# Fitting an antibody to a Streptomyces AMP-binding enzyme

A methionine sits on a short helical stretch of this target, beside a tyrosine and an aspartate, with a strand surface and another helix nearby. The target is an AMP-binding enzyme from Streptomyces, possibly just one domain of it, and the binder is an antibody Fv. Every structure and binding outcome here is a prediction from a modeled interface, not a measurement.

Target sequence: HIHTTTVTTREDTPGDKRLTAYIVTNPDTPNPSTQELRTHLQQQLPDYMVPATYVTLEQLPLTPNGKVDTKALPAPDTHRPDLANA

Starting design: VH: EVKLVESGGGLVKPGGSLKLSCAASGFTLRDYAMSWIRQTPEKRLEWVATIGDYNGKTYYPDSVKGRFTISKDNARNTLYLQMSSLRSGDTALYYCTRLEFYDPEETVWGQGTTVTVSS VL: DVLMTQTPLSLPVSLGDQASISCRSSQSFKIFDFLTIFEWYLQKPGQSPKLLIYKVSNRLSGVPDRFSGSGSGTDFTLKISRVEAEDLGVYYCFQLVKTTWTFGSGTKLEIK

This is the structural model for those sequences.
């Protein structure tokens, strides 16, 4: 289902820090809903480690050294269809 | 500059109490989960307590649960560890930490404050 | 509770040697069935522990490429391809399992 992921803190609105999970799925795999992901993590992790928002990407942006380039990660989309259709 | 400075350590008898402080600068304490980690004289590292960012939920290992309380004073930007019913096994150097597991470049440790429990 | 056992407890080396440190956890844990929060720290005398490797195999900025981490499940390894004097100290593995953070027992890397 999920091929890889990274989580980072974002402050897209001043004073509003949030953990955002960036998820890469296989091309043939349906994307999991935000609610499914959050519920799963809430059962396993302490509250301070559960991401508030979830973004699906085709691939993680990488630095030349092969590390995730957190500065290249896109901002969450507030009109995501899986949030609106839940 | 992000900085954590611990204080309040000292010598205390078994059964006694002690309150540790950690002054945070360079960031707003309320916005981060904060932890205490201790190092015993045998050089073992042990997680002691974590307090979450906004909701203030606390987490402890069984070894200190019921005896230690982690708390924040957001107005003073200070983290606390209230220790009671102290035992000789609680003797350690206590570090204040901001551990960042998803963003490890942002992890910060203090220099520690020593607690000695001895009769 | 989670136990993490490091071997060896002491590792004497000559400068330039390869060093290998093992960490075994009594439990495995993955976030999203993928992500393991497993780290390696180095502590030099008189200093706080310093993070070297995060998420099993990722080097922190400024950590030389002679350090490499690997492993999965319950078995993890840190390798140093050519030990330098600045690498000496005590190495700790560190893992999250659910709400519990656990350090390994420590491995002292020292000169023969």
């Amino acid at each position: 289902h999920i091929h890889t992921t990274t989580v980072t803190t974002r402050e897209d609105t001043p004073g509003d820090k949030r953990l955002t999970a960036y998820i890469v799925t296989n091309p043939d795999t349906p994307n999991p809903s935000t609610q499914e992901l959050r519920t799963h993590l809430q059962q396993q992790l302490p509250d301070y480690m559960v991401p508030a928002t979830y973004v699906t990407l085709e691939q993680l942006p990488l630095t030349p050294n092969g590390k995730v380039d957190t500065k290249a990660l896109p901002a969450p989309d507030t009109h995501r269809p899986d949030l609106a259709n839940a | 500059e992000v900085k954590l400075v611990e204080s309040g350590g000292g010598l205390v008898k078994p059964g006694g109490s002690l309150k540790l402080s950690c002054a945070a600068s360079g960031f707003t304490l309320r916005d981060y989960a904060m932890s205490w980690i201790r190092q015993t004289p045998e050089k073992r590292l042990e997680w002691v307590a974590t307090i979450g960012d906004y909701n203030g939920k606390t987490y402890y290992p069984d070894s200190v649960k019921g005896r230690f309380t982690i708390s924040k004073d957001n107005a003073r930007n200070t983290l606390y560890l209230q220790m009671s019913s102290l035992r000789s096994g609680d003797t350690a150097l206590y570090y204040c930490t901001r551990l960042e597991f998803y963003d490890p470049e942002e992890t910060v440790w203090g220099q520690g404050t020593t607690v000695t429990v001895s009769s | 509770d989670v136990l993490m056992t490091q071997t060896p407890l002491s590792l004497p080396v000559s400068l330039g040697d390869q060093a290998s440190i093992s960490c075994r956890s009594s439990q495995s844990f993955k976030i999203f069935d993928f992500l393991t929060i497993f780290e390696w720290y180095l502590q030099k005398p008189g200093q706080s522990p310093k993070l070297l490797i995060y998420k099993v195999s990722n080097r922190l900025s400024g950590v030389p490429d002679r350090f490499s981490g690997s492993g999965s499940g319950t078995d993890f390894t840190l390798k140093i391809s050519r030990v330098e004097a600045e690498d000496l100290g005590v190495y700790y593995c560190f893992q999250l399992v659910k709400t519990t953070w656990t350090f390994g027992s420590g491995t002292k890397l020292e000169i023969k």

The prefixes H: and L: mark the antibody's heavy and light chains, and unprefixed residues belong to the target. Numbering runs sequentially along each chain rather than following an antibody scheme.

## Trial 1: H:Y32S, H:N55I, H:Y102M and L:F32H

H:Tyr32 and H:Asn55 hydrogen-bond to Lys17 and Asp47, respectively. H:Tyr102 lies against Val7, Leu19 and Met49 and bonds to the Met49 backbone, while L:Phe32 meets Ile2, Leu37 and Leu41. True or false: this variant and the starting design bind about equally?

False; the variant is predicted to bind worse and is dropped. The antibody shifts, those hydrogen bonds disappear, and L:His32 only grazes His40 and Leu41. Both polar and hydrophobic losses probably contribute.

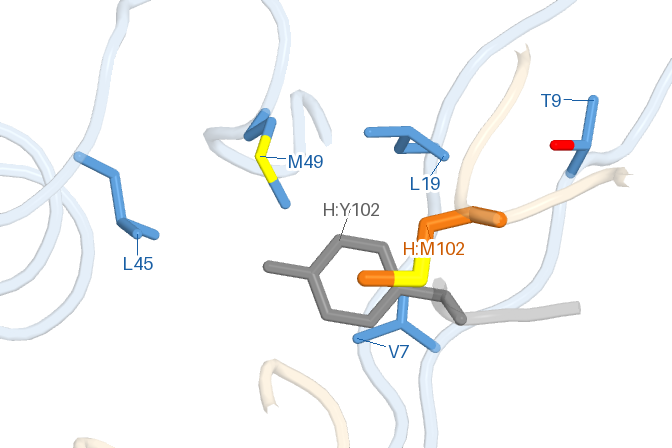
H:Y102M near Val7, Leu19 and Met49, with the old side chain gray, the new one orange and target residues blue. Only one of the repeated predictions is pictured each time, with dashes for its possible hydrogen bonds; the text follows the consensus of the predictions, so the two can differ.

## Trial 2: H:G52T and L:F29Y

H:Gly52 hardly reaches Tyr48, and L:Phe29 rests on Gln44 and Leu45. Are these replacements likely to hurt the interaction?

No, predicted binding stays about the same, so the starting design stands. H:Thr52 meets Tyr48, but H:Thr50 lets go of it, and L:Tyr29 keeps only Gln44. Asp47 trades hydrogen bonds for a salt bridge with H:Lys57. Gains and losses seem to cancel.

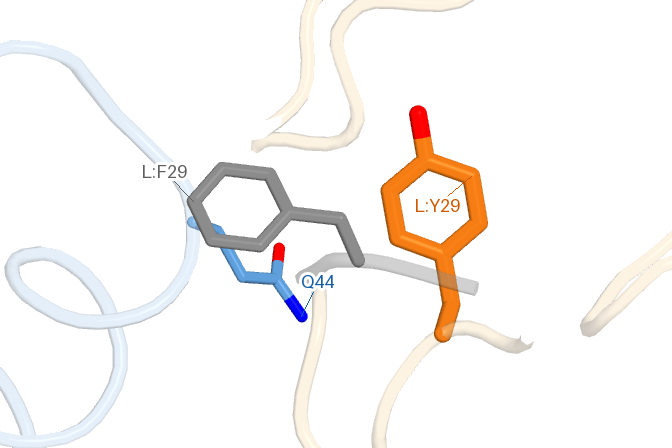
L:F29Y beside Gln44, with the old binder laid onto the new pose.

## Trial 3: H:N55S and L:F34L

H:Asn55 hydrogen-bonds to Asp47, and L:Phe34 touches Ile2. What happens to affinity when both become smaller?

Predicted affinity rises, making this the best design so far. H:Ser55 keeps the bond to Asp47, and H:Tyr59 gains one to the same side chain. L:Leu34 reaches Thr4 and Thr5 as well as Ile2. A branched leucine may fit this strand better than a flat ring, though either replacement could be responsible.

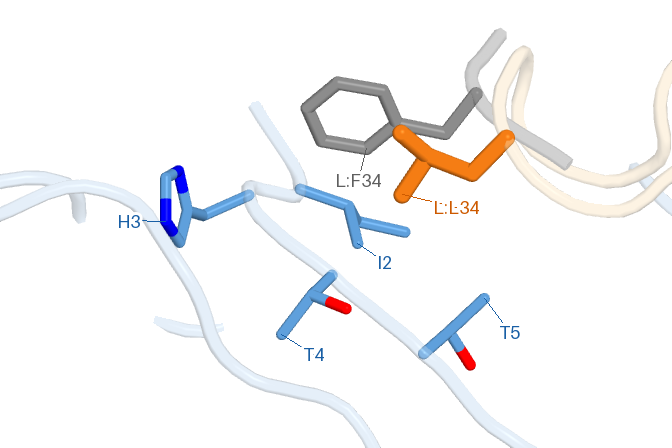
L:F34L beside Ile2, His3, Thr4 and Thr5.

## Trial 4: H:Y102D, L:I31L, L:F32P and L:T99S

H:Tyr102 spans Val7, Leu19 and Met49, and L:Phe32 now sits among Ile2, Thr5, Leu37, His40 and Leu41. L:Ile31 touches Leu45, and L:Thr99 touches Pro46. Is it true that this variant roughly matches the best design so far?

No, it is predicted to bind far worse and is discarded. H:Asp102 and L:Pro32 scarcely contact the target. L:Leu31 finds His40 and Leu41, and L:Ser99 makes a backbone hydrogen bond with Gln44, but these apparently cannot make up for removing aromatic rings from hydrophobic patches.

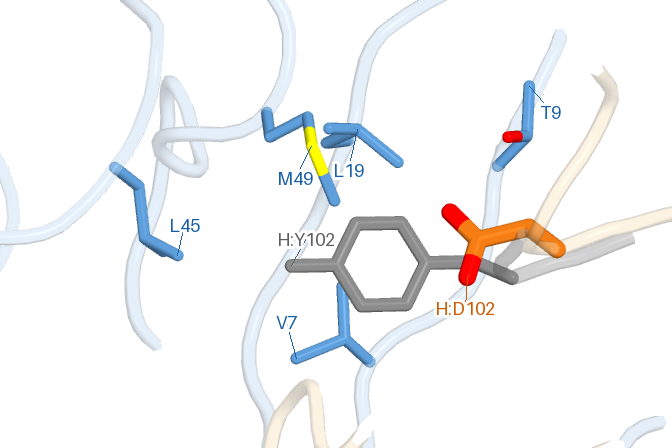
H:Y102D with Val7, Thr9, Leu19 and Met49.

## Trial 5: H:D53T and H:S55I

H:Asp53 brushes Tyr48, while H:Ser55 bonds to Asp47. Would replacing them harm binding?

No, binding is expected to stay about level, and the pair is not adopted. H:Thr53 remains marginal, and H:Ile55 makes no lasting contact. The hydrogen bond from H:Ser55 therefore looks dispensable.

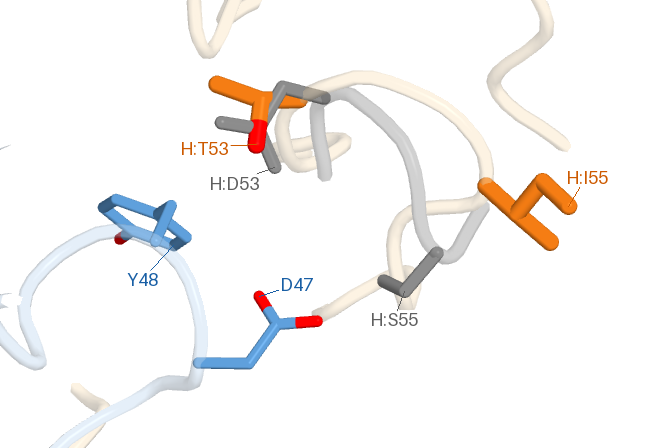
H:D53T and H:S55I near Asp47 and Tyr48.

## Trial 6: H:T50F, H:G52R, H:Y102V and H:D103E

H:Thr50 rests against Tyr48, and H:Gly52 skims Asp47 and Tyr48. H:Tyr102 covers its hydrophobic patch, while H:Asp103 hydrogen-bonds to Thr9. How does affinity respond to these replacements?

Predicted affinity falls sharply, and none is kept. No reliable bound arrangement emerges, so there are no new contacts to interpret. Crowding near Tyr48 and the loss of H:Tyr102 are plausible causes, but only guesses.

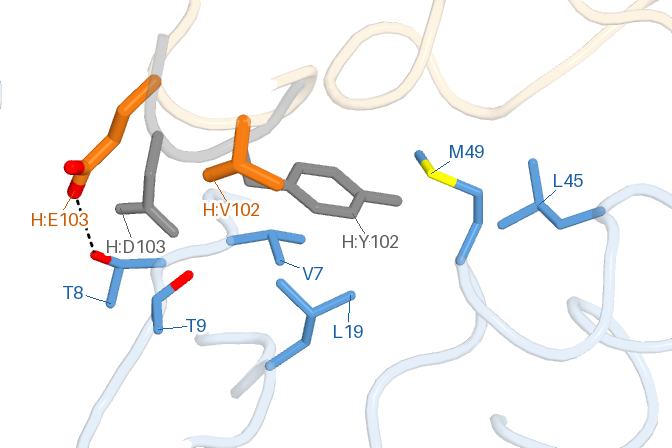
H:Y102V and H:D103E with Val7, Thr8, Thr9, Leu19 and Met49.

## Trial 7: H:Y59D and H:Y102H

H:Tyr59 lies against Pro46 and Tyr48 and bonds to Asp47. H:Tyr102 likewise combines packing with a hydrogen bond, at Met49. True or false: binding is about equal after both are replaced?

False; modeled binding is far worse, and both tyrosines stay. The antibody cannot be placed with confidence. An aspartate might repel Asp47, and histidine may be too short and polar to stand in for H:Tyr102.

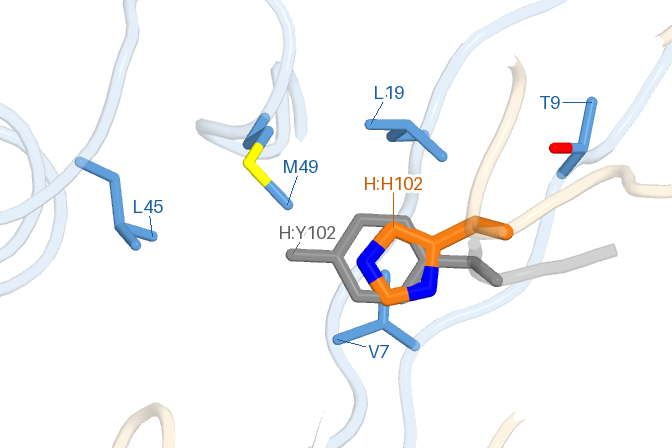
H:Y102H near Val7, Leu19 and Met49.

## Trial 8: H:Y102M and L:F32L

H:Tyr102 contacts Val7, Leu19 and Met49, while L:Phe32 reaches from Ile2 and Thr5 to Leu37, His40 and Leu41. Is swapping these rings for other hydrophobic side chains likely to hurt?

Yes, predicted binding weakens, and the variant is set aside. H:Met102 keeps Val7 and Leu19 but loses Met49, and L:Leu32 loses Leu37 and His40. H:Asp103 also stops bonding to Thr9. Hydrophobic character alone seems insufficient at one or both positions.

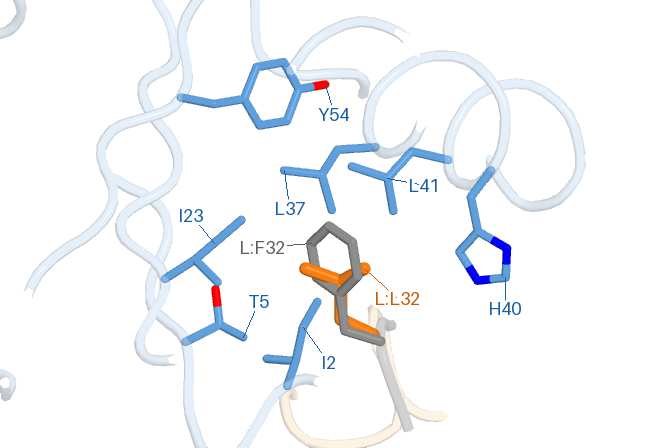
L:F32L among Ile2, Thr5, Leu37, His40 and Leu41.

## Trial 9: H:Y32D, L:F32L, L:L34E and L:I37V

H:Tyr32 leans on Lys17, and L:Phe32 bridges strand and helix. L:Leu34 covers Ile2, Thr4 and Thr5, while L:Ile37 grazes Met49. What do these replacements do to affinity?

Computed affinity falls, so they are left behind. H:Asp32 forms a salt bridge with Lys17, but L:Leu32 retains only Ile2 and L:Glu34 only Thr5. The lost light-chain packing probably outweighs the new charge pair.

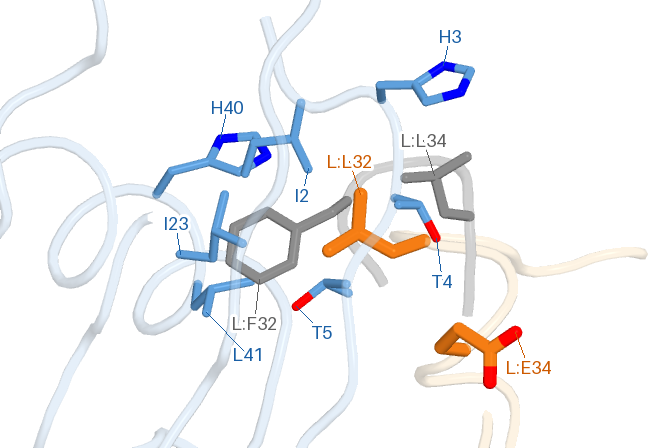
L:F32L and L:L34E near Ile2, Thr4, Thr5 and Leu41.

## Trial 10: H:D103T and L:T99I

H:Asp103 bonds to the side chain and backbone of Thr9, and L:Thr99 sits against Pro46. Is it fair to claim that this variant and the best design so far bind about equally?

Yes, they are predicted to be comparable, and the earlier design stays. The Thr9 bonds vanish, while L:Ile99 adds Leu45 and H:Phe101 picks up Tyr48. Extra packing may offset the polar loss, or those bonds may be worth little.

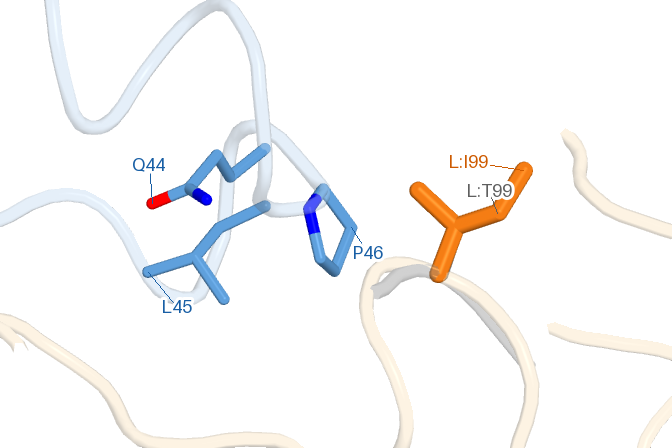
L:T99I beside Gln44, Leu45 and Pro46.

## Trial 11: H:F101Y and L:L35I

H:Phe101 touches Met49, while L:Leu35 has no consistent partner on the target. Should we expect these replacements to hurt?

No, they are predicted to help, and this becomes the best design so far. H:Tyr101 contacts both Tyr48 and Met49, L:Ile35 reaches Thr5, and L:Ile37 settles against Met49. Broader packing is a likely reason, since the gain comes even as H:Asp103 loses its bonds to Thr9.

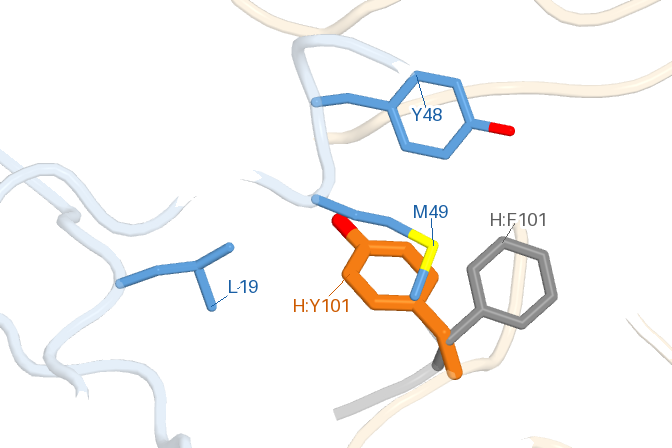
H:F101Y with Leu19, Tyr48 and Met49.

## Trial 12: H:Y101H, L:F38L, L:K98R and L:W101L

H:Tyr101 rests on Tyr48 and Met49, and L:Trp101 hydrogen-bonds to Tyr48. L:Lys98 skims Gln44, Leu45 and Pro46, while L:Phe38 makes no stable target contact. Where does affinity go when these are replaced?

Predicted affinity rises, and the whole set is carried forward. L:Arg98 lies against Gln44, H:Tyr32 meets Lys17, and H:Asp103 regains the Thr9 backbone. Yet H:His101 keeps only Met49, L:Leu101 loses the Tyr48 bond, and H:Asp53 comes close to the similarly charged Asp47. These mixed contacts do not clearly explain the gain.

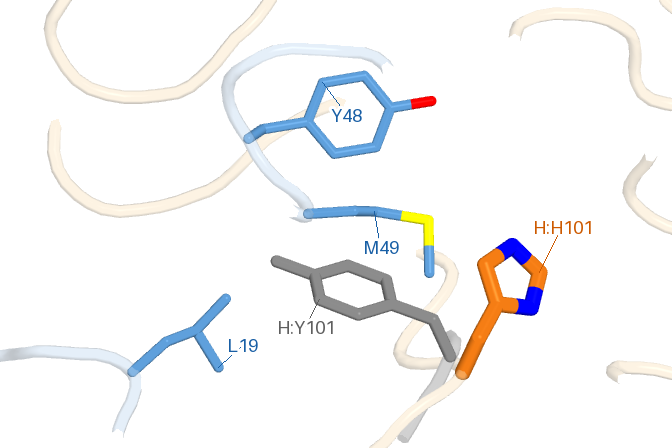
H:Y101H with Leu19, Tyr48 and Met49.

## Trial 13: L:F29Y and L:R98S

L:Phe29 covers Gln44 and Leu45, and L:Arg98 also presses on Gln44. True or false: hydroxyl-bearing replacements leave binding about equal?

False; the variant is predicted to bind worse and is not kept. Both new residues hydrogen-bond to the Gln44 backbone but stop packing against that residue. Such bonds compete with water and may not repay the lost packing. L:F29Y also appears in the neutral second trial, which casts some suspicion on L:R98S, although the backgrounds differ.

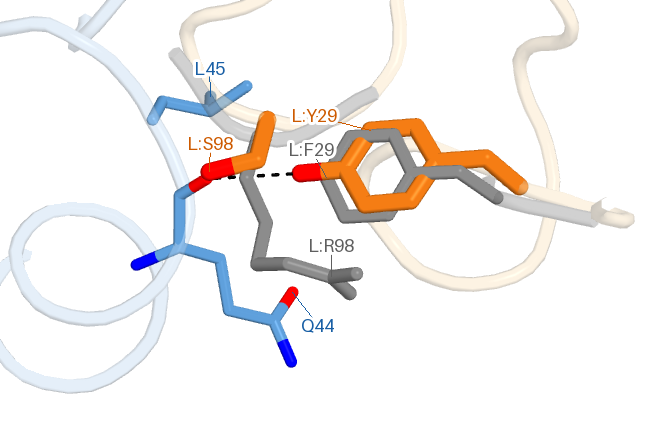
L:F29Y and L:R98S beside Gln44 and Leu45.

## Trial 14: H:Y102T and L:F32V

H:Tyr102 still holds Val7, Leu19 and Met49. L:Phe32 now nestles among Ile2, Thr5, Ala21, Leu37, Leu41 and Tyr54. What happens to affinity with short, branched side chains here?

Modeled affinity drops steeply, so both rings remain. The antibody shifts, leaving L:Val32 against Gln44 and Leu45. H:Thr102 loses Met49, and H:Asp103 loses its bonds to Thr8 and Thr9. The larger rings probably help hold the antibody in position.

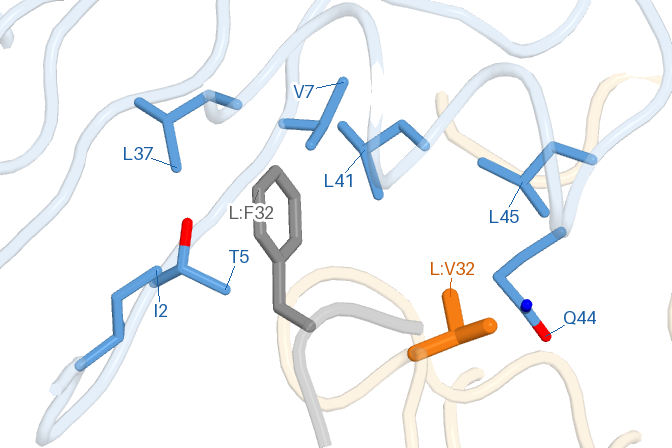
L:F32V with Ile2, Thr5, Leu37, Leu41, Gln44 and Leu45.

## Trial 15: H:Y59W and L:L96E

H:Tyr59 contacts Pro46 and Tyr48 and bonds to Asp47, while L:Leu96 touches Met49. Does the claim of roughly equal binding hold for this pair?

No, predicted binding is far worse, and the pair is dropped. H:Trp59 lies along Pro46, Asp47 and Tyr48 without the hydrogen bonds, and L:Glu96 puts a charge against nonpolar Met49. Either the missing bonds or the cost of stripping water from glutamate could account for the decline.

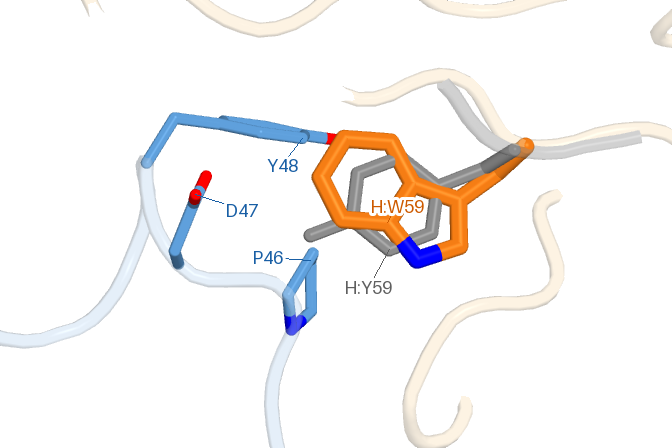
H:Y59W beside Pro46, Asp47 and Tyr48.

## The final design

The overall best comes from trial 12. Relative to the start it carries H:N55S, H:F101H, L:F34L, L:L35I, L:F38L, L:K98R and L:W101L. It is predicted to bind far better than the starting design, with moderate confidence in the modeled interface.

Final sequence: VH: EVKLVESGGGLVKPGGSLKLSCAASGFTLRDYAMSWIRQTPEKRLEWVATIGDYSGKTYYPDSVKGRFTISKDNARNTLYLQMSSLRSGDTALYYCTRLEHYDPEETVWGQGTTVTVSS VL: DVLMTQTPLSLPVSLGDQASISCRSSQSFKIFDLITILEWYLQKPGQSPKLLIYKVSNRLSGVPDRFSGSGSGTDFTLKISRVEAEDLGVYYCFQLVRTTLTFGSGTKLEIK

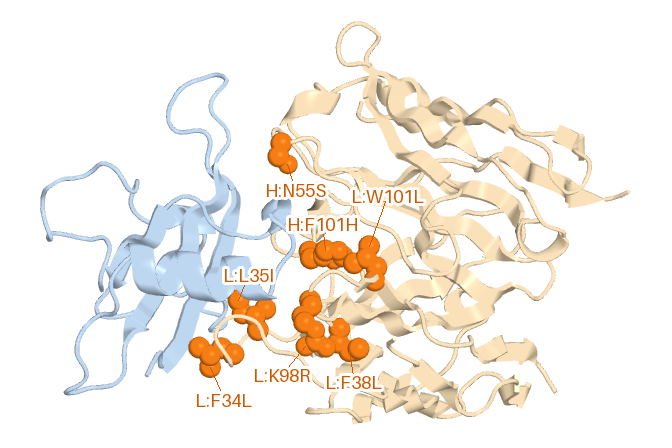
The final complex, with the target pale blue, the binder pale orange and side chains that differ from the start as orange spheres.

## What this target wants from a binder

The predictions favor aromatic anchors. H:Tyr102 covers Val7, Leu19 and Met49 while bonding to the Met49 backbone, L:Phe32 fills the hydrophobic patch around Ile2, Leu37 and Leu41, and H:Tyr59 pairs packing on Pro46 and Tyr48 with bonds to Asp47. Every variant replacing one of these fares worse, though always alongside other replacements.

Around them, the favored designs place branched hydrophobic residues, L:Leu34 and L:Ile35, along the Thr5 strand. They keep L:Leu96 and a ring such as H:His101 against Met49, with L:Phe29 and the long L:Arg98 against Gln44. H:Asp53, H:Ser55 and H:Asp103 appear more tolerant of change.

The predictions argue against shrinking the anchors, putting acidic side chains on hydrophobic surfaces, or giving up broad packing for a new hydrogen bond or salt bridge.